Q: What is the target?

A: It is 2-methylisocitrate lyase, an enzyme of propionate metabolism.

Q: Here is the target sequence: MVWSHGVMDMKKTTLFKKLLLDSEILIVPGVHDPLCARIAQRAGIKAVLASGYANSAAYLGAPDVGLLTLTEMVDCAGRIVDAVDLPVFADGDTGYGNVTNVARAMRQFEKAGVAAIFFEDQVSPKRCGHMAGKQVIPAGEMVAKIKAAVDARVDRDLWIMARTDALSVRGIDEAIERMRRYLEAGADFSFVEAPESVDQMRRITAEIDAPNLANMVPGGRTPILPAKELEHLGFALVAYPTALTYAIARAATVVLEGLARSGTTAGLEGEMIGFEEFHRIVGLPEIRAAEERYGMAQP

And here is the starting design, a 77-residue minibinder: MSERERILRAALRAAQAELAAVDADDANPDAPFSPDDSPEERERKRTRRRKVNAVRRLHLRVAIRYLEELLEEEERR

Predicted complex (target, then binder):
């Protein structure tokens, strides 16, 4: 298969950086497996997120409360990287321990081929669903983690995002101050989690002089805005970590409840992709073409 | 002045000059617009320039701070 020279020669890290700096906001949906990633690529998506939320649900059937190990998260991200040409933005959680664990995590994710990664300042293991007791580590500890991540990376285009969860715990002034410290430590771009108003979102992009991520989670605390409005607010990228996972869970429920009731797929055809279209998604034509080119060539 | 101190001071001045040039580029009303650019094309160019220059400033500020720390260390010797 012959690729365009410009696309095939550019590292995925460099491509992600270029996409992030383009005038249009970068849309980054969460995917949890190679099938989802291939569908995203076919749909014209330019980058995908390997999120801990989606990975916990898909690989464990469990909530995102720190149950996945570093090795499992790296394996999830690596399988997605191998399946598509898209840059993969990875969720590094808290870094799986202290500064030495962060350095190891960086090396492992970089080896897996991720294009960018973020780390968050929550106390590990992080809390799910309970507002009381959500805690952040001291800012100086997070600064040290960011420095360790920066020093461990080999490819300078592997950008490191700092995520702060301090907004909901300590307020927006502290969240912005923390982020400024993390950027001064060497983080390349910024994720302030859970703004609760458009006014807070404006403050984030106005007061943090770096590319900022908007996180769009239906049912969460942050106002849901179209990507164009987020672009006008000054965000460089927007993540959709849950939308695909929620859609898949609903579709699977419809089909599986139908099978449980009737014992047949008859009447469910409208809820399923056809045989030939599915094989196009997973690349059967490309496999057959390669077999013909190398295996069916002249005797 | 030690040779290392001279090298660090030269690097610091170069980084500070580059930071000033980035700020001047952001202030330039004649940025790389073509006379034929539509209003939408001009806005796209402004947005890209702002994003690129924000990152340049960020990285230069980190480099400057690091050089300042090395220089303070050298001056205490």
């Amino acid at each position: 298969m012959v690729w365009s020279h410009g696309v095939m020669d550019m590292k995925k890290t460099t491509l992600f950086k270029k996409l992030l700096l383009d005038s249009e906001i970068l849309i980054v949906p969460g995917v949890h497996d190679p099938l989802c990633a291939r569908i995203a690529q076919r749909a014209g998506i330019k980058a995908v997120l390997a999120s801990g939320y989606a990975n916990s649900a898909a690989y464990l059937g469990a909530p995102d409360v720190g149950l996945l190990t570093l090795t499992e998260m790296v394996d999830c991200a690596g399988r997605i990287v191998d399946a598509v040409d898209l840059p993969v933005f990875a969720d590094g959680d808290t870094g799986y321990g202290n500064v030495t664990n962060v350095a190891r995590a960086m090396r492992q994710f970089e080896k897996a081929g991720v294009a960018a990664i973020f780390f968050e300042d929550q106390v590990s293991p992080k809390r799910c669903g309970h507002m009381a007791g959500k805690q952040v580590i001291p800012a100086g500890e997070m600064v040290a983690k960011i420095k360790a991540a920066v020093d461990a990376r080999v490819d300078r285009d592997l950008w490191i995002m700092a995520r702060t969860d301090a907004l909901s715990v300590r307020g927006i002034d502290e969240a912005i101050e923390r982020m400024r410290r993390y950027l001064e430590a060497g983080a390349d771009f910024s994720f302030v989690e859970a703004p609760e108003s458009v006014d807070q979102m404006r403050r984030i992009t106005a007061e943090i002089d770096a590319p900022n991520l908007a996180n769009m989670v239906p049912g969460g605390r942050t106002p849901i805005l179209p990507a164009k409005e987020l672009e006008h607010l000054g965000f460089a990228l927007v993540a959709y970590p849950t939308a695909l996972t929620y859609a898949i869970a609903r579709a699977a429920t419809v089909v599986l409840e139908g099978l449980a009731r009737s014992g047949t797929t008859a009447g469910l055809e409208g809820e399923m992709i056809g045989f030939e279209e599915f094989h196009r998604i997973v690349g059967l034509p490309e496999i057959r073409a390669a077999e013909e080119r190398y295996g069916m060539a002249q005797p | 002045m030690s040779e290392r101190e001279r090298i660090l001071r030269a690097a610091l001045r170069a980084a500070q000059a580059e930071l000033a040039a980035v700020d001047a580029d952001d202030a330039n009303p004649d940025a790389p617009f073509s006379p034929d650019d539509s209003p939408e094309e001009r806005e796209r160019k402004r947005t890209r320039r702002r994003k690129v220059n924000a990152v340049r400033r960020l990285h230069l500020r980190v480099a400057i701070r690091y050089l300042e720390e090395l220089l303070e260390e050298e001056e205490r010797r």

Where do they meet?

A: The binder's second helix lies across a target patch that includes nonpolar L21, W159, L183 and P211, polar S23, and acidic D22, E184, D188 and D209. All structures and shifts in binding here are computed, not measured.

Q: The starting design is the reference until something beats it. Trial 1 changes the binder with T47S, A54P and R65L. T47 touches target S23, A54 touches D209, and R65 grazes E184. What happens?

A: Predicted binding is much weaker, with no reliable placement on the target. Proline may disrupt the helix, though three changes share the result.

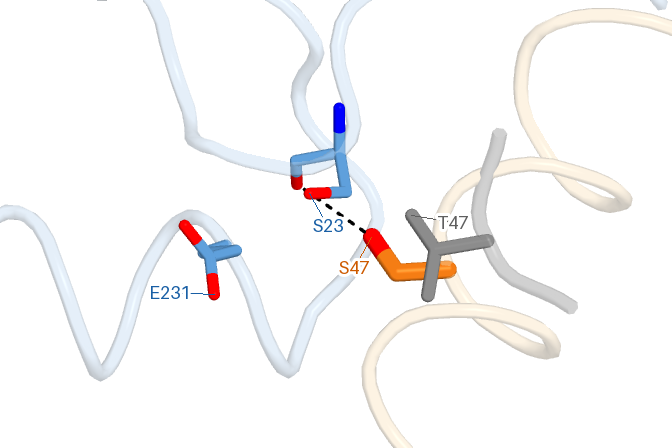
T47S is shown with target S23 and E231, with the old side chain gray, the new one orange and target residues blue. In every panel, a dashed line is a polar contact in that particular model; the text follows the consensus of the predictions, so the two can differ.

Q: Trial 2 makes A54L, H59F and R61K. A54 contacts target D209, R61 brushes it, and H59 rests on W159 and hydrogen-bonds to D188. How does it fare?

A: It scores below the reference. L54 reaches D209, A210 and P211, but F59 and K61 keep no lasting contact, and binder R57 loses its salt bridge to D209. Phenylalanine cannot make histidine's hydrogen bond, so lost polar pairings may outweigh the added packing.

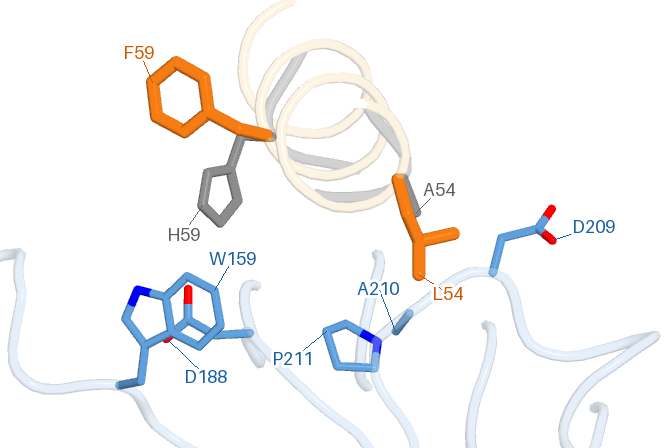
A54L and H59F appear with target W159, D188, D209, A210 and P211.

Q: Trial 3 combines R44F, R48A, K51E and V62F. R44 touches target S23, R48 skims L21 and S23, and V62 meets E184. K51 lies against L21 and A236 and hydrogen-bonds to D22's backbone. The result?

A: The set is predicted to be very harmful, leaving the binding position uncertain. Removing three positive charges and adding a negative one probably suits this acidic patch poorly.

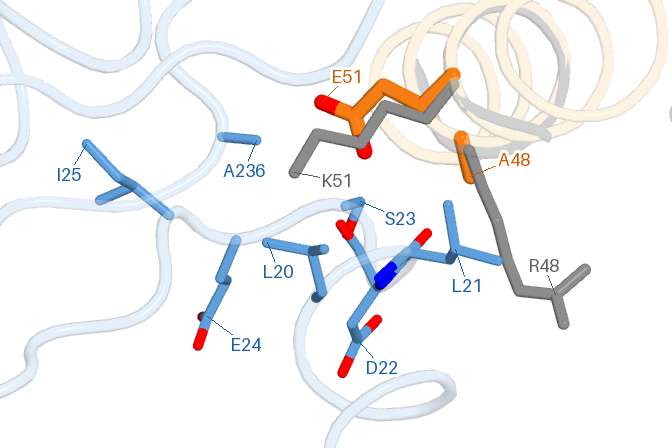
K51E and R48A are overlaid on the reference pose near target L21, D22, S23 and A236.

Q: Trial 4 has R44E, R48H, R57K and L58M. R44 and R48 lie by target S23, R57 pairs with D209, and L58 sits against L183 and D188. What follows?

A: It is predicted to bind far more weakly, and no trustworthy complex emerges. Lost positive charge may matter, as may lysine's shorter reach toward D209.

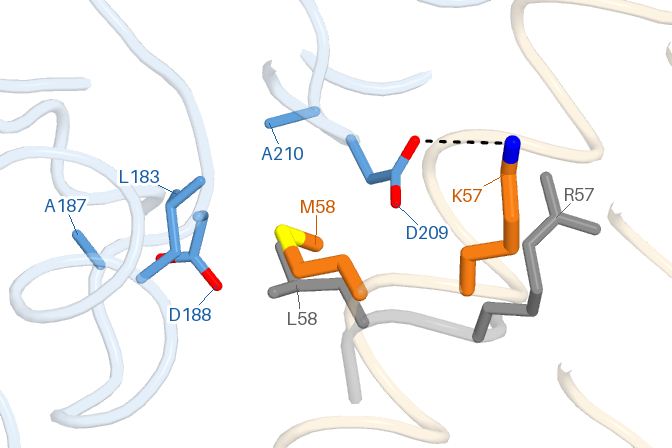
L58M and R57K are shown with target L183, D188 and D209.

Q: Trial 5 brings R44K, K51G and V55F. R44 meets target S23, K51 holds L21, D22 and A236, and V55 nestles against W159 and P211. What is predicted?

A: These changes are predicted to weaken binding sharply, with no dependable pose. Glycine removes lysine's contacts and tends to loosen helices, while phenylalanine may crowd valine's spot.

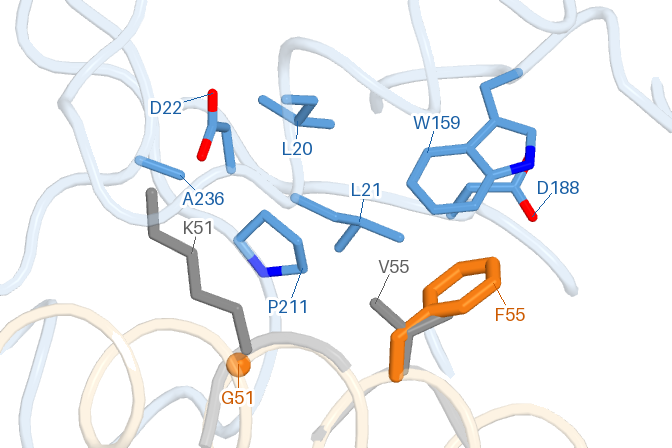
V55F and K51G are overlaid on the reference pose near target L21, D22, W159 and P211.

Q: Trial 6 makes K51R, V52F, L58I and R61N. K51 and V52 share target L21, L58 meets L183 and D188, and R61 grazes D209. How does it compare?

A: It scores far below the reference. R51 keeps lysine's contacts and adds a hydrogen bond to F235's backbone, and binder R48 gains a salt bridge to D22. However, F52 only skims L21, I58 trades D188 for A210, N61 loses touch, and binder H59 leaves W159. Poorer packing plausibly outweighs the new polar bonds.

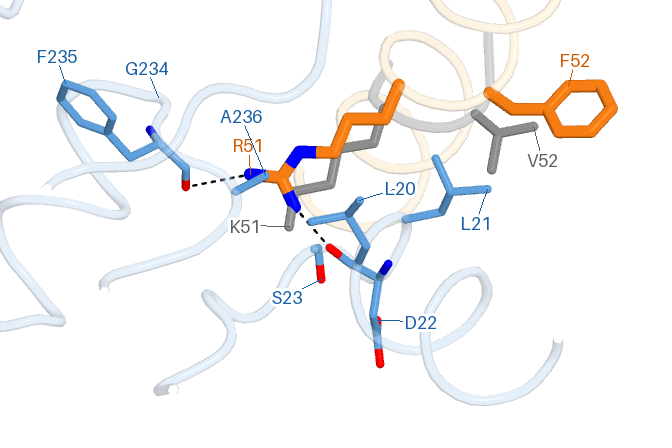
K51R and V52F appear with target L21, D22, F235 and A236.

Q: Trial 7 has R48Y, K51E, V55I and R61K. R48 brushes target L21 and S23, K51 bonds to D22's backbone, V55 contacts W159 and P211, and R61 skims D209. The outcome?

A: Predicted binding is far weaker, and the placement is unreliable. As in trial 3, glutamate replaces a hydrogen-bond donor beside acidic D22, a likely mismatch, though K51E never appears alone.

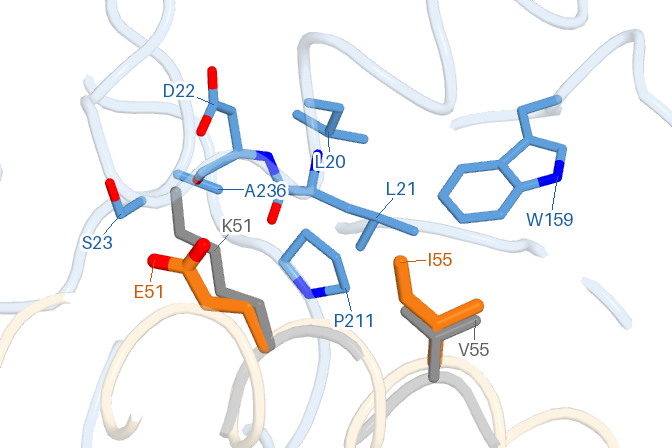
K51E and V55I are overlaid on the reference pose near target D22, W159 and P211.

Q: Trial 8 combines R48A, V55N, L58Y and R65Y. The arginines lightly touch target L21, S23 and E184, while V55 meets W159 and P211, and L58 meets L183 and D188. What happens?

A: The combination is predicted to be strongly harmful, with no convincing arrangement. Asparagine may be too polar for its nonpolar neighbours, and tyrosine too bulky at 58.

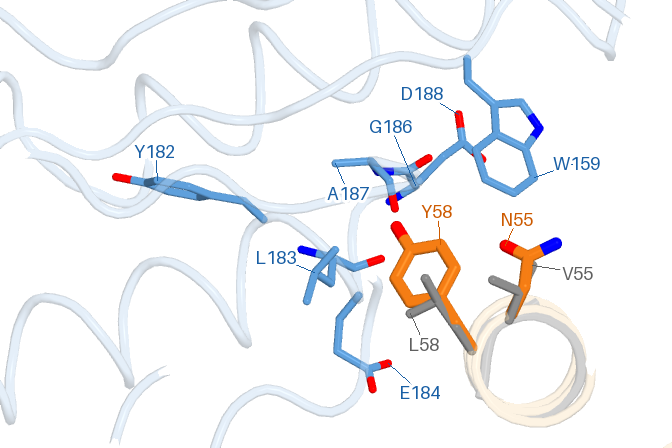
L58Y and V55N are overlaid on the reference pose near target W159, L183 and D188.

Q: Trial 9 makes V55Y, H59L, R61F and R65K. V55 and H59 share target W159, H59 bonds to D188, and the arginines graze D209 and E184. How does it do?

A: It is predicted to bind much more weakly, with its position unresolved. Tyrosine may not fit at 55, and leucine, like phenylalanine earlier, cannot hydrogen-bond to D188.

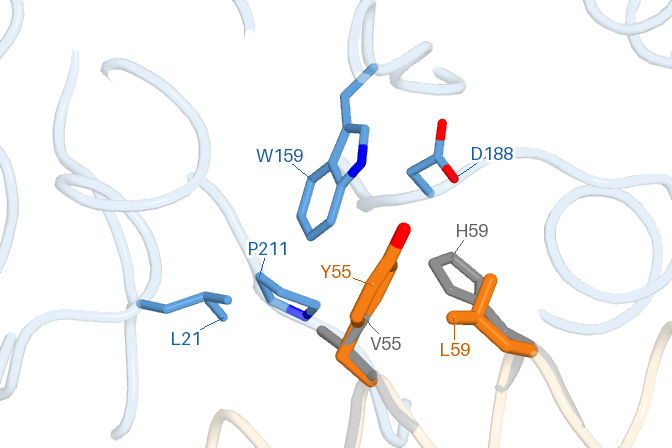
V55Y and H59L are overlaid on the reference pose near target W159, D188 and P211.

Q: Trial 10 brings T47H, R57H and L58R. T47 touches target S23, R57 pairs with D209, and L58 rests on L183 and D188. The result?

A: It scores well below the reference and lacks a credible pose. Shorter, mostly neutral histidine probably cannot sustain the salt bridge, and arginine may suit L183 poorly.

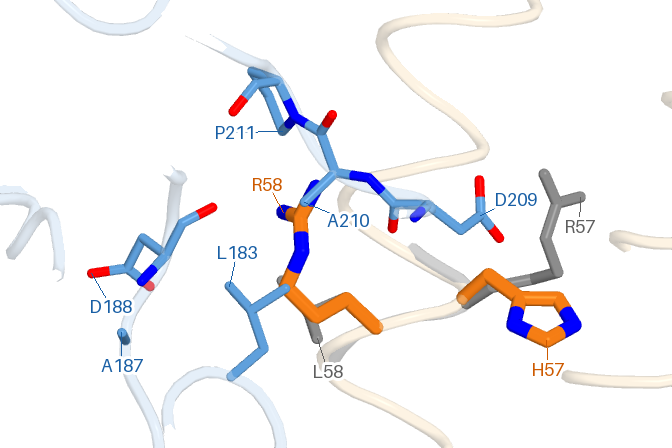
L58R and R57H are overlaid on the reference pose near target L183, D188 and D209.

Q: Trial 11 has V55L, R57E and R61H. V55 lies against target W159 and P211, and both arginines face D209. What is predicted?

A: Together they are predicted to weaken binding greatly, leaving the complex uncertain. Glutamate at 57 would likely repel D209.

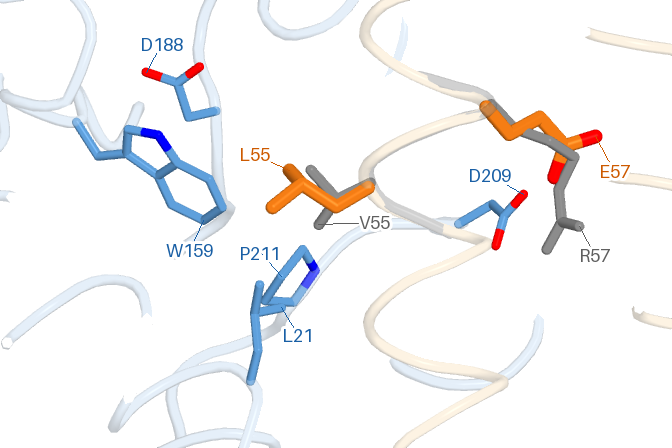
V55L and R57E are overlaid on the reference pose near target W159, P211 and D209.

Q: Trial 12 makes E40G, A54T and Y66R. A54 touches target D209, while E40 and Y66 have no lasting contact. How does it fare?

A: It is predicted to bind more tightly and becomes the reference, carrying all three changes forward. T54 touches D209 and A210, G40 and R66 stay clear, and binder K51 loses A236. Threonine may add packing without leucine's bulk, and the more positive net charge may help, but neither effect is isolated.

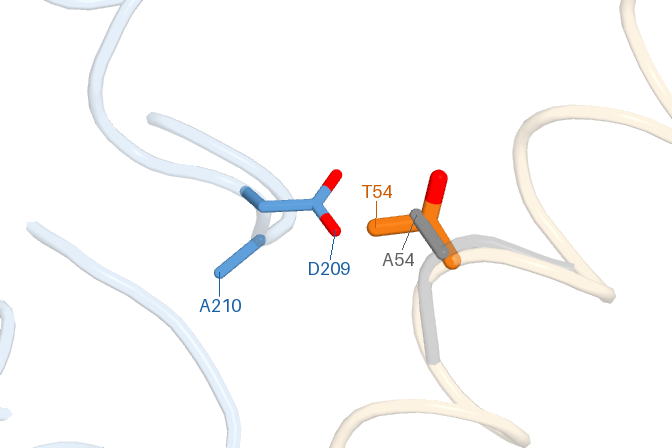
A54T is shown with target D209 and A210.

Q: Trial 13 combines R48M, K51Y, L58F and R61T. R48 skims target L21, D22 and S23, K51 holds L21 and D22, L58 meets L183 and D188, and R61 grazes D209. The outcome?

A: Predicted binding is much weaker than the new reference's, with no reliable placement. Losing three positive charges and fitting in two rings could both contribute.

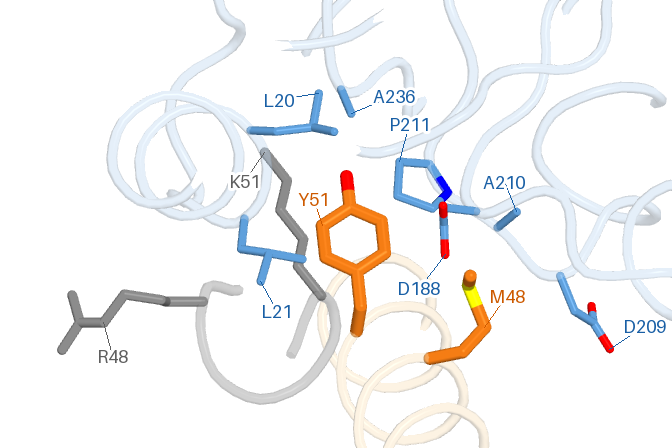
K51Y and R48M appear with target L21, D209, P211 and A236.

Q: Trial 14 changes D26F in the first helix, D36G in the loop, and L60A and L67N in the second helix. None of these residues steadily touches the target. What happens?

A: The set is predicted to be helpful, and all four enter the reference. The new residues make no lasting contact either, so contacts do not explain the gain. Removing two negative charges might help.

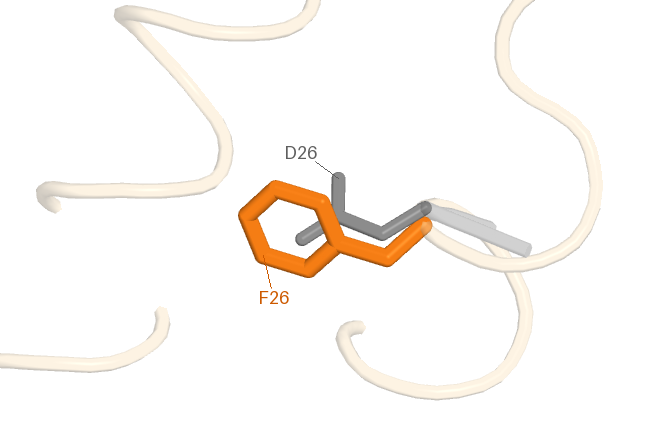
D26F is shown, with no target residue close enough to draw.

Q: Trial 15 makes R44M, V52I, L58M and R66H. R44 touches target S23, V52 touches L21, L58 meets L183 and D188, and R66 now brushes D151. How does it compare?

A: It scores below the reference. I52 keeps L21 and M58 adds A210, but M44 only grazes S23 and H66 loses D151. Giving up two arginines may cost more than the extra packing returns.

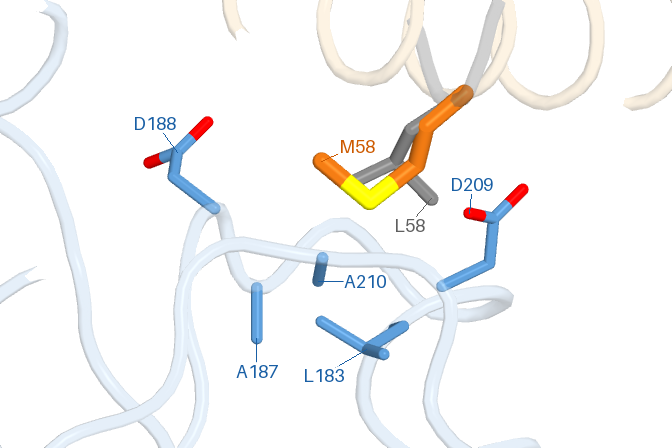
L58M appears with target L183, D188 and A210.

Q: Which design is best overall?

A: The trial 14 design, with D26F, D36G, E40G, A54T, L60A, Y66R and L67N, scores above the start and has a confidently predicted interface. Its sequence is: MSERERILRAALRAAQAELAAVDADFANPDAPFSPGDSPGERERKRTRRRKVNTVRRLHARVAIRRNEELLEEEERR

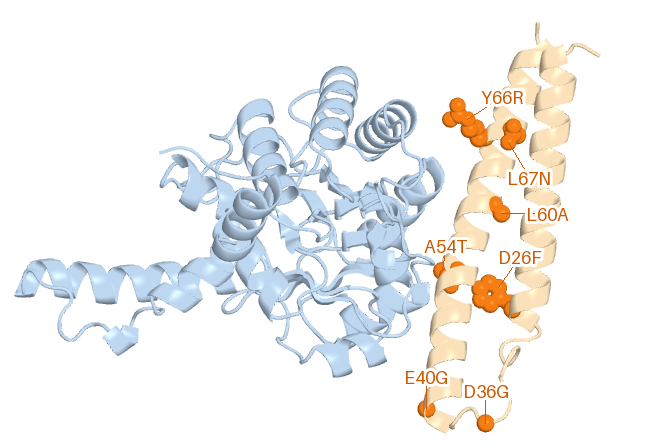
The final complex shows the target in pale blue, the binder in pale orange, and side chains differing from the start as orange spheres.

Q: What does this target want from a binder?

A: The predictions favor a nonpolar centre on the binder helix: V52 against target L21, compact V55 against W159 and P211, and L58 against L183. H59 adds a ring on W159 and a hydrogen bond to D188. Modestly sized T54 and V62 meet D209 and E184, while R44 and T47 cover S23.

They also favor positive charge around that centre. In the final model, K51 bonds to D22's backbone, R48 pairs with D22, R57 and R61 with D209, and R65 with E184.

They disfavor acids at 44, 51 and 57, large rings at 52, 55 and 58, nonpolar replacements for H59, and proline at 54. Because changes always come in groups, each of these preferences is an inference.